Student: The site on this tail tube protein offers exposed strand edges, greasy side chains and scattered charges. How can a 72-residue minibinder satisfy backbone hydrogen bonds and cover nonpolar surface without stranding a charge?

The target is: MELSRGRIGSLKRLFSPLMGLFLWSKTMARAIKFNQTQIKIALGYATQTVTPSKIERTDPRAPVFTSAKHGLATGDVIFLSGTDYSTASGYFSVAVSDENTFTVSRPDFSLLSAADLAKLVYAKAEMSGLCEAKDIDITPFSVDYETVTTNCDEVSREEGTVKAGEGSMNIYWSMDKELHLKLEEMGQNQIATYFQFRQPNGKRVRGYQCTVSEFSYSGEADGNYSGKVGFKFQSLKHDVLLP

The starting binder is: DNFEPDHILTFKLSPELVFYSDEELEEFLDDLIQFLVKQFGLEPDEGGNNYVEAEYDYDTRTLTITRYRKKQ

Tutor: It begins by pairing a strand with each of two target edges, with a helix packed alongside. All structures and outcomes here are computational predictions, and none comes from an assay. Each design makes replacements in the parent sequence, the best binder so far.

Student: Binder E24 forms a salt bridge with target R106, Q34 has no stable contact, and F40 rests against target Y145 and E158. Is E24->L + Q34->M + F40->W predicted to be stronger, weaker or unchanged?

Tutor: Much weaker, so the parent stays. No reliable pose emerges. Losing the charge pair or crowding position 40 could be responsible.

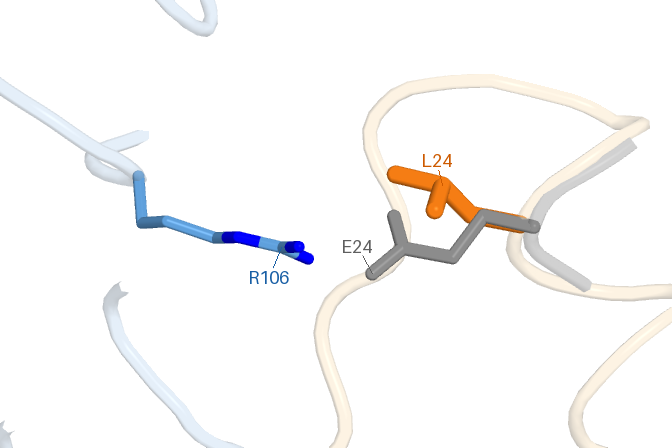
E24->L overlaid on the parent's pose near target R106, with old side chains gray, new ones orange and target residues blue. These views use one predicted model apiece and draw its polar contacts as dashes; the text follows the consensus of the predictions, so the two can differ.

Student: I33 touches target R13 and F15, and E55 hydrogen-bonds to target S10. Does I33->L + E55->S compromise predicted binding?

Tutor: No, it holds about level, and the parent stays. Neither new residue keeps a steady contact and the pose shifts, suggesting those contacts are dispensable.

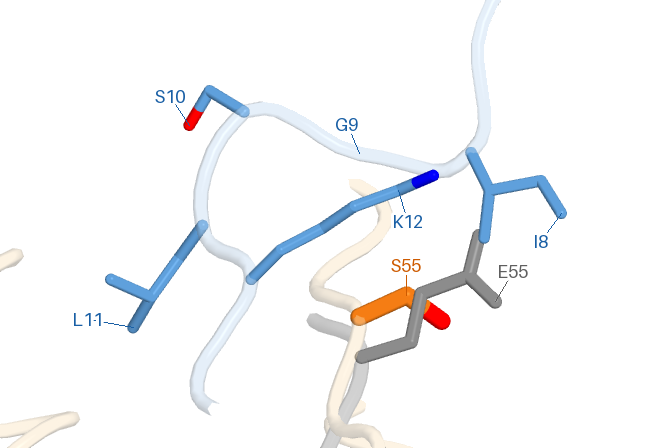
E55->S beside target S10, L11 and K12.

Student: Y20 lies against target R61 and R106, and E24 pairs with R106. Is the binder improved by Y20->E + E24->D?

Tutor: It appears not; the prediction hardly moves, and neither is kept. D24 preserves the salt bridge, while E20 touches R106 and hydrogen-bonds to target S105, perhaps compensating for the ring.

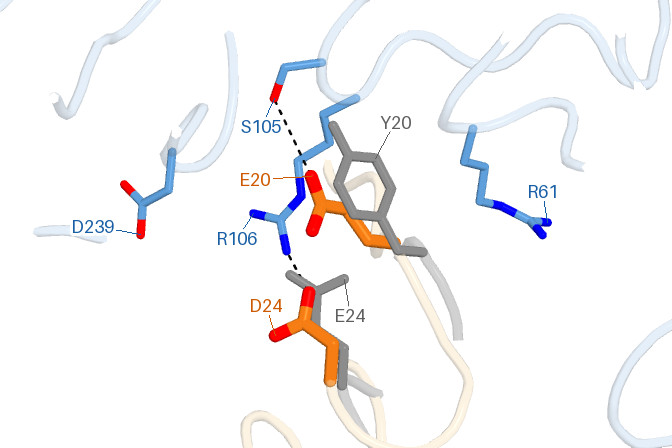
Y20->E + E24->D near target R61, S105 and R106.

Student: F11 nestles among target V143, Y145, G160, T161 and V162. E16 hydrogen-bonds to target A164's backbone, and F40 covers Y145 and E158. Suppose F11->Q + E16->H + F40->M were present. Would the binder be poorer?

Tutor: Yes, far poorer in the prediction, so it is dropped. Q11 gains hydrogen bonds to the target backbone but leaves V143 and Y145. H16 loses A164, while M40 keeps both partners. A polar amide probably covers this greasy patch badly, though H16 may share the blame.

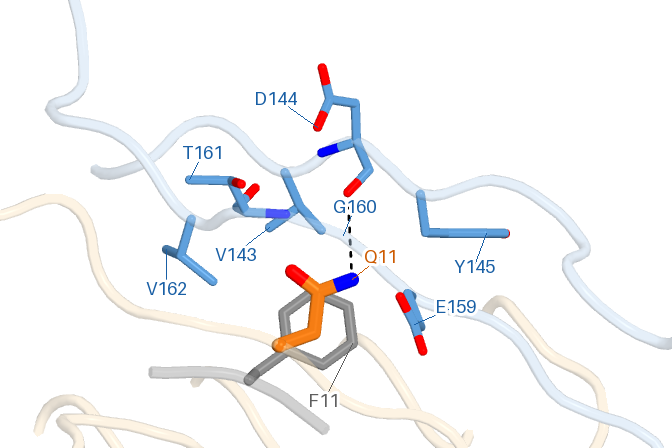
F11->Q among target V143, Y145 and V162.

Student: F28 contacts target F141, V162 and L236, E46 grazes target P17 and L21, and V52 pairs with target F15. How does F28->Y + E46->Y + V52->A compare in predicted affinity?

Tutor: It closely matches the parent, which stays. Y28 loses V162 but retains the other two, Y46 reaches L21, and A52 still pairs with F15, as backbone bonding needs no large side chain.

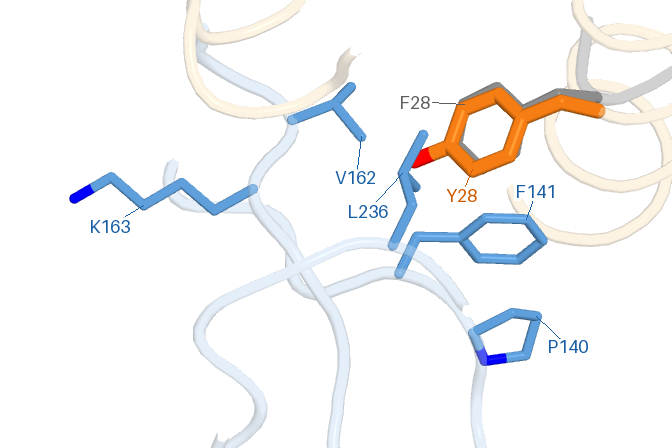
F28->Y near target F141, V162 and L236.

Student: L9 touches target E158, while F11 and F40 flank target Y145. Where does L9->Y + F11->T + F40->E fall: stronger, weaker or unchanged?

Tutor: Weaker, as modelled, and it is discarded. Y9 and E40 touch Y145, and T11 hydrogen-bonds to it, but T11 packs only against target V143. Again, removing both phenylalanines plausibly leaves too little nonpolar cover.

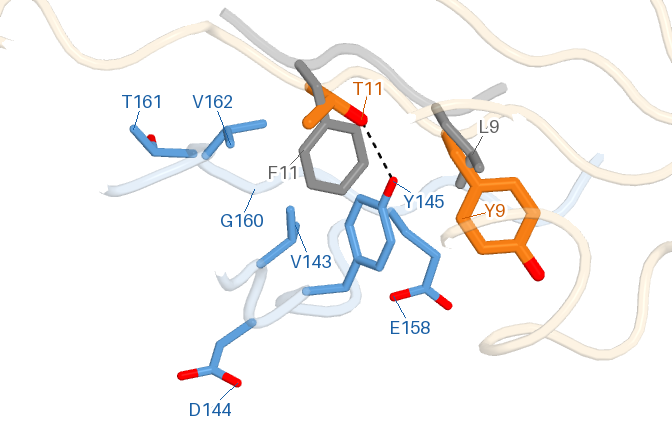
F11->T + L9->Y near target V143, Y145 and E158.

Student: Binder K12 makes backbone bonds to target G160 and V162. E53 touches target L14 and forms a salt bridge with the target's own K12. Tell me if K12->R + E53->I compromises binding.

Tutor: No, predicted binding is about the same, and the parent remains. R12 keeps the backbone bonds, while I53 only brushes the target. That salt bridge seems to add little, perhaps because water competes for it.

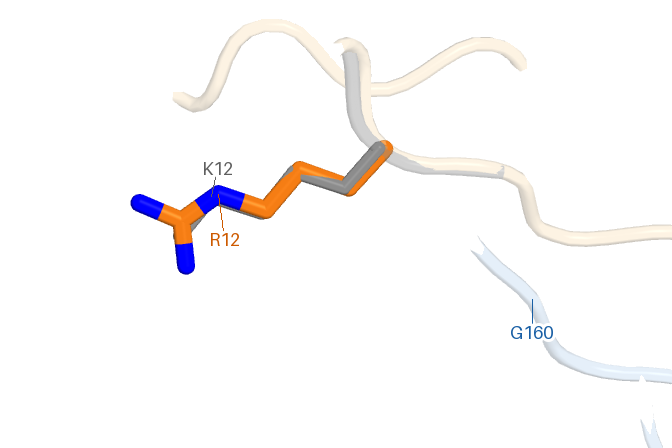
K12->R beside target G160.

Student: L9 meets target E158, F19 meets target L236, and L36 skims target V143. Does L9->M + F19->M + L36->V improve the binder?

Tutor: Apparently not; the prediction is level, so the parent stands. M9 keeps E158 and V36 has no steady contact. M19 moves to target T87 and P107 while binder Y20 takes over L236, suggesting an adaptable loop.

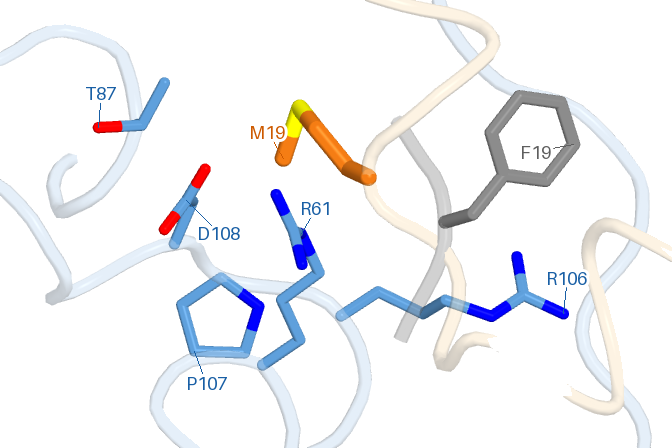
F19->M near target T87 and P107, with the old binder overlaid on the new pose.

Student: E16 bonds to target A164, and E26 pairs with target R5 and touches target L11. Would E16->D + E26->I make a poorer binder?

Tutor: Yes, a poorer one is predicted, and it is set aside. Both new residues make only glancing contact. Other designs lose the R5 bridge harmlessly, so the shorter reach of D16 is a suspect, though untested alone.

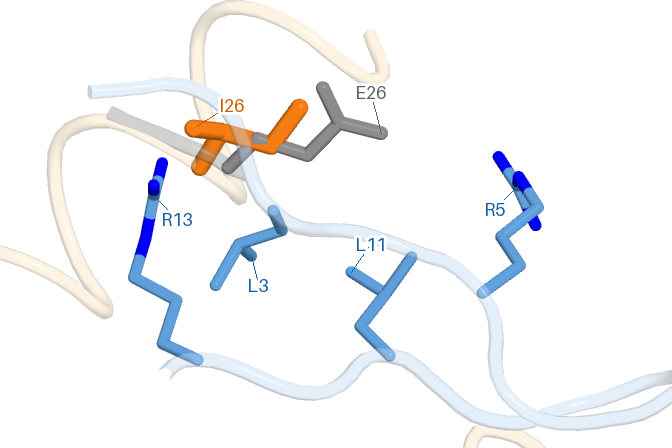
E26->I near target R5, L11 and R13.

Student: I33 lies on target R13 and F15. Y58 bonds to target G9's backbone and covers G9, S10 and L11. How does I33->T + Y58->T compare with the parent?

Tutor: It outperforms it in predicted affinity and becomes the parent sequence. T33 keeps F15, and T58 keeps G9 and its backbone bond. The binder touches less, so contacts don't explain the gain.

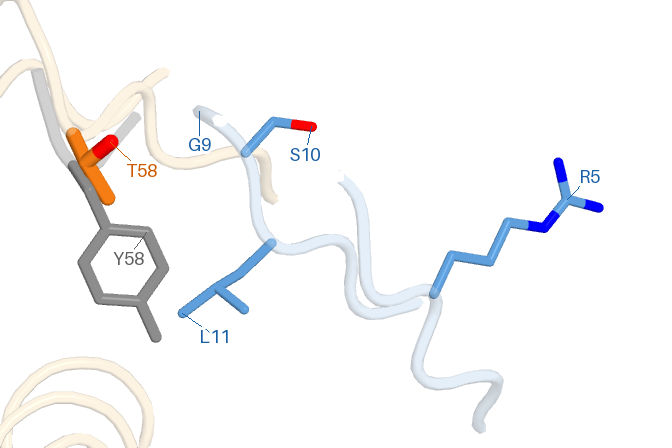
Y58->T beside target G9, S10 and L11.

Student: L9 touches target E158, L32 sits against target F141 and V162, and K38 has no lasting contact. Is L9->Q + L32->V + K38->R stronger, weaker or unchanged?

Tutor: Stronger by prediction, and all three carry forward. Q9 adds a hydrogen bond to E158, V32 keeps both partners, and R38 stays uninvolved. An amide may suit that carboxylate better than leucine does, but its effect isn't isolated.

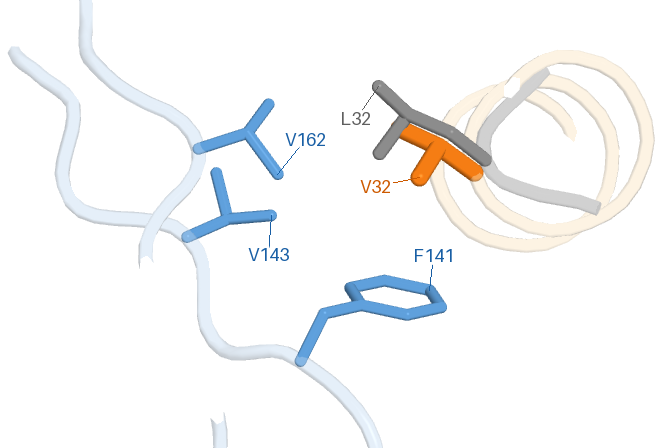
L32->V near target F141, V143 and V162.

Student: F28 covers target F141, V162 and L236, and Q39 grazes target Y145. Does F28->N + Q39->M compromise binding?

Tutor: Yes, severely in the model, so the parent stays. There is no trustworthy pose to inspect. Since tyrosine is tolerated at 28, a small polar residue probably leaves this hydrophobic patch uncovered, though M39 could contribute.

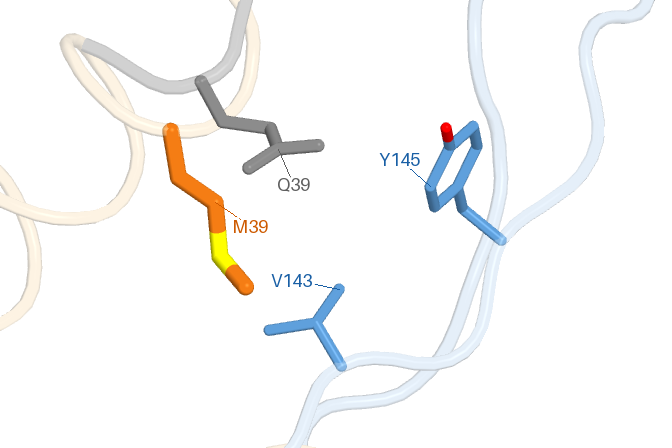
Q39->M overlaid on the parent's pose near target V143 and Y145.

Student: Y20 touches target R61 and R106 and bonds to the backbone of R106 and P107. D22 and R38 have no steady partner in this parent. Is the binder improved by Y20->L + D22->E + R38->N?

Tutor: It appears so in the prediction, and this becomes the parent. L20 keeps R106, E22 forms a salt bridge with target R5, and N38 stays free. Binder V18 now settles against target R61, R106 and D108. Glutamate's extra reach and the repacked loop may both help.

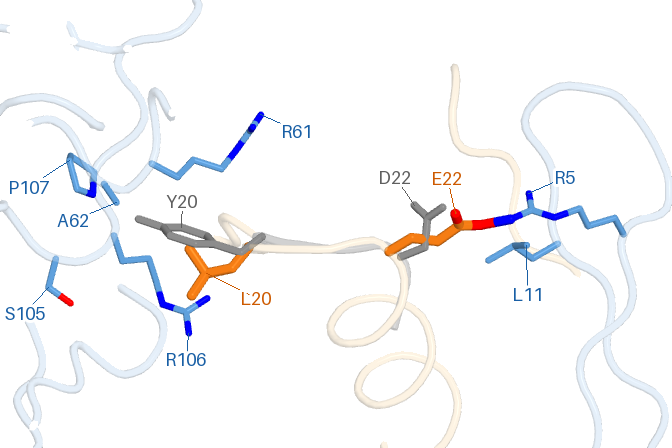
Y20->L + D22->E near target R5, R61 and R106.

Student: D45 brushes target P17, Y51 rests on target L14, and Y56 pairs with target L11's backbone. With D45->S + Y51->F + Y56->N, would the binder be poorer?

Tutor: Yes, predicted binding is far poorer, and the parent is retained. All three contacts persist, so they offer no explanation. The binder's own fold might suffer.

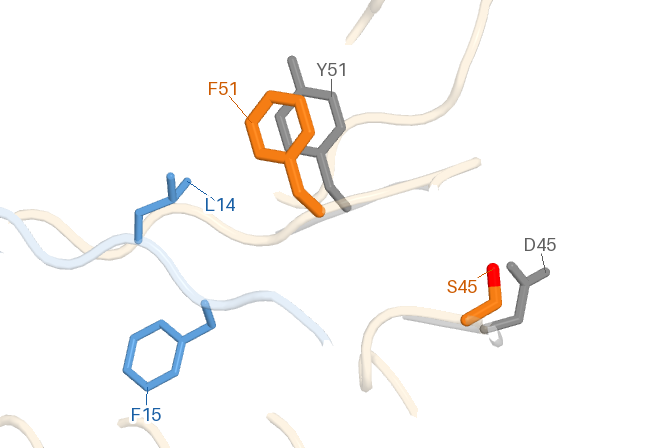
Y51->F + D45->S, with target L14 and F15.

Student: I8 packs against target V155 and makes backbone bonds to target S156 and E158. L20 touches target R106, and Y56 pairs with target L11. How does I8->A + L20->W + Y56->N compare?

Tutor: It falls far short in predicted affinity and is dropped. A8 keeps its backbone bonds but loses V155, W20 moves to target L236 as binder V18 loses its grip on R61 and R106, and N56 no longer pairs with L11. Both designs containing Y56->N fare badly, which implicates it without isolating it.

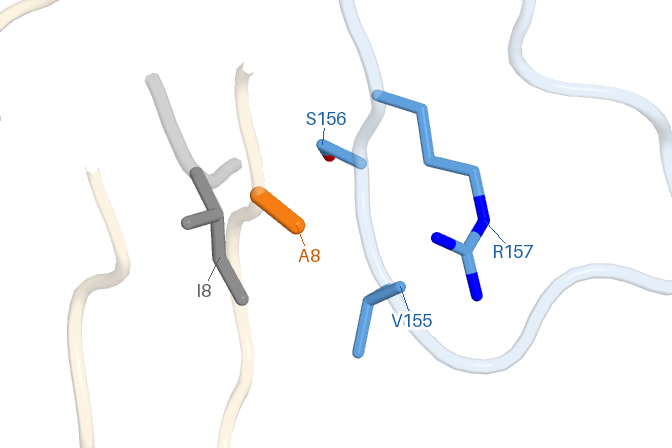
I8->A beside target V155, S156 and R157.

Student: Which design is best overall?

Tutor: The one carrying L9->Q + Y20->L + D22->E + L32->V + I33->T + K38->N + Y58->T. It has a confidently modelled interface and is predicted to bind far better than the start.

Its sequence is: DNFEPDHIQTFKLSPELVFLSEEELEEFLDDVTQFLVNQFGLEPDEGGNNYVEAEYDTDTRTLTITRYRKKQ

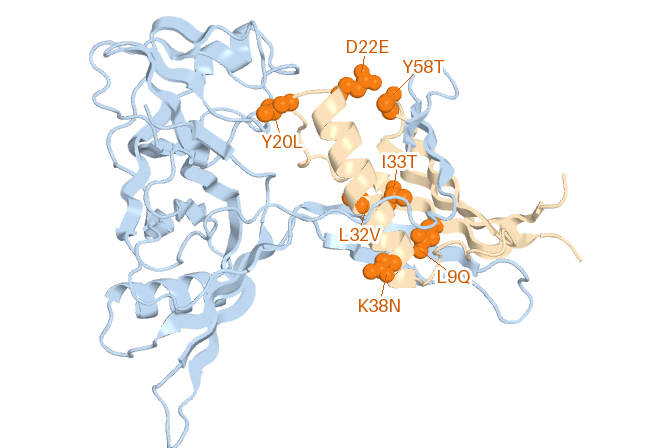
The final complex, with the target pale blue, the binder pale orange and side chains that differ from the start as orange spheres.

Student: What does this target want from a binder?

Tutor: The predictions favor backbone pairing along both edges: binder residues 6 to 14 with target S156 to V162, and binder 52 to 58 with target F15 back to G9. They favor aromatic side chains at binder 11, 28 and 40, supported by an aliphatic one at 32, over target F141, V143, Y145 and V162.

Around that core, the best design places acids at 22 and 24 against target R5 and R106, an amide at 9 against target E158, leucine at 20, and a glutamate at 16 that reaches target A164. Binder positions 33, 53 and 55 seem tolerant.

The predictions argue against polar replacements for the core aromatics, shortening I8 or E16, and asparagine at 56. Because the replacements come in groups, each single-position preference remains an inference.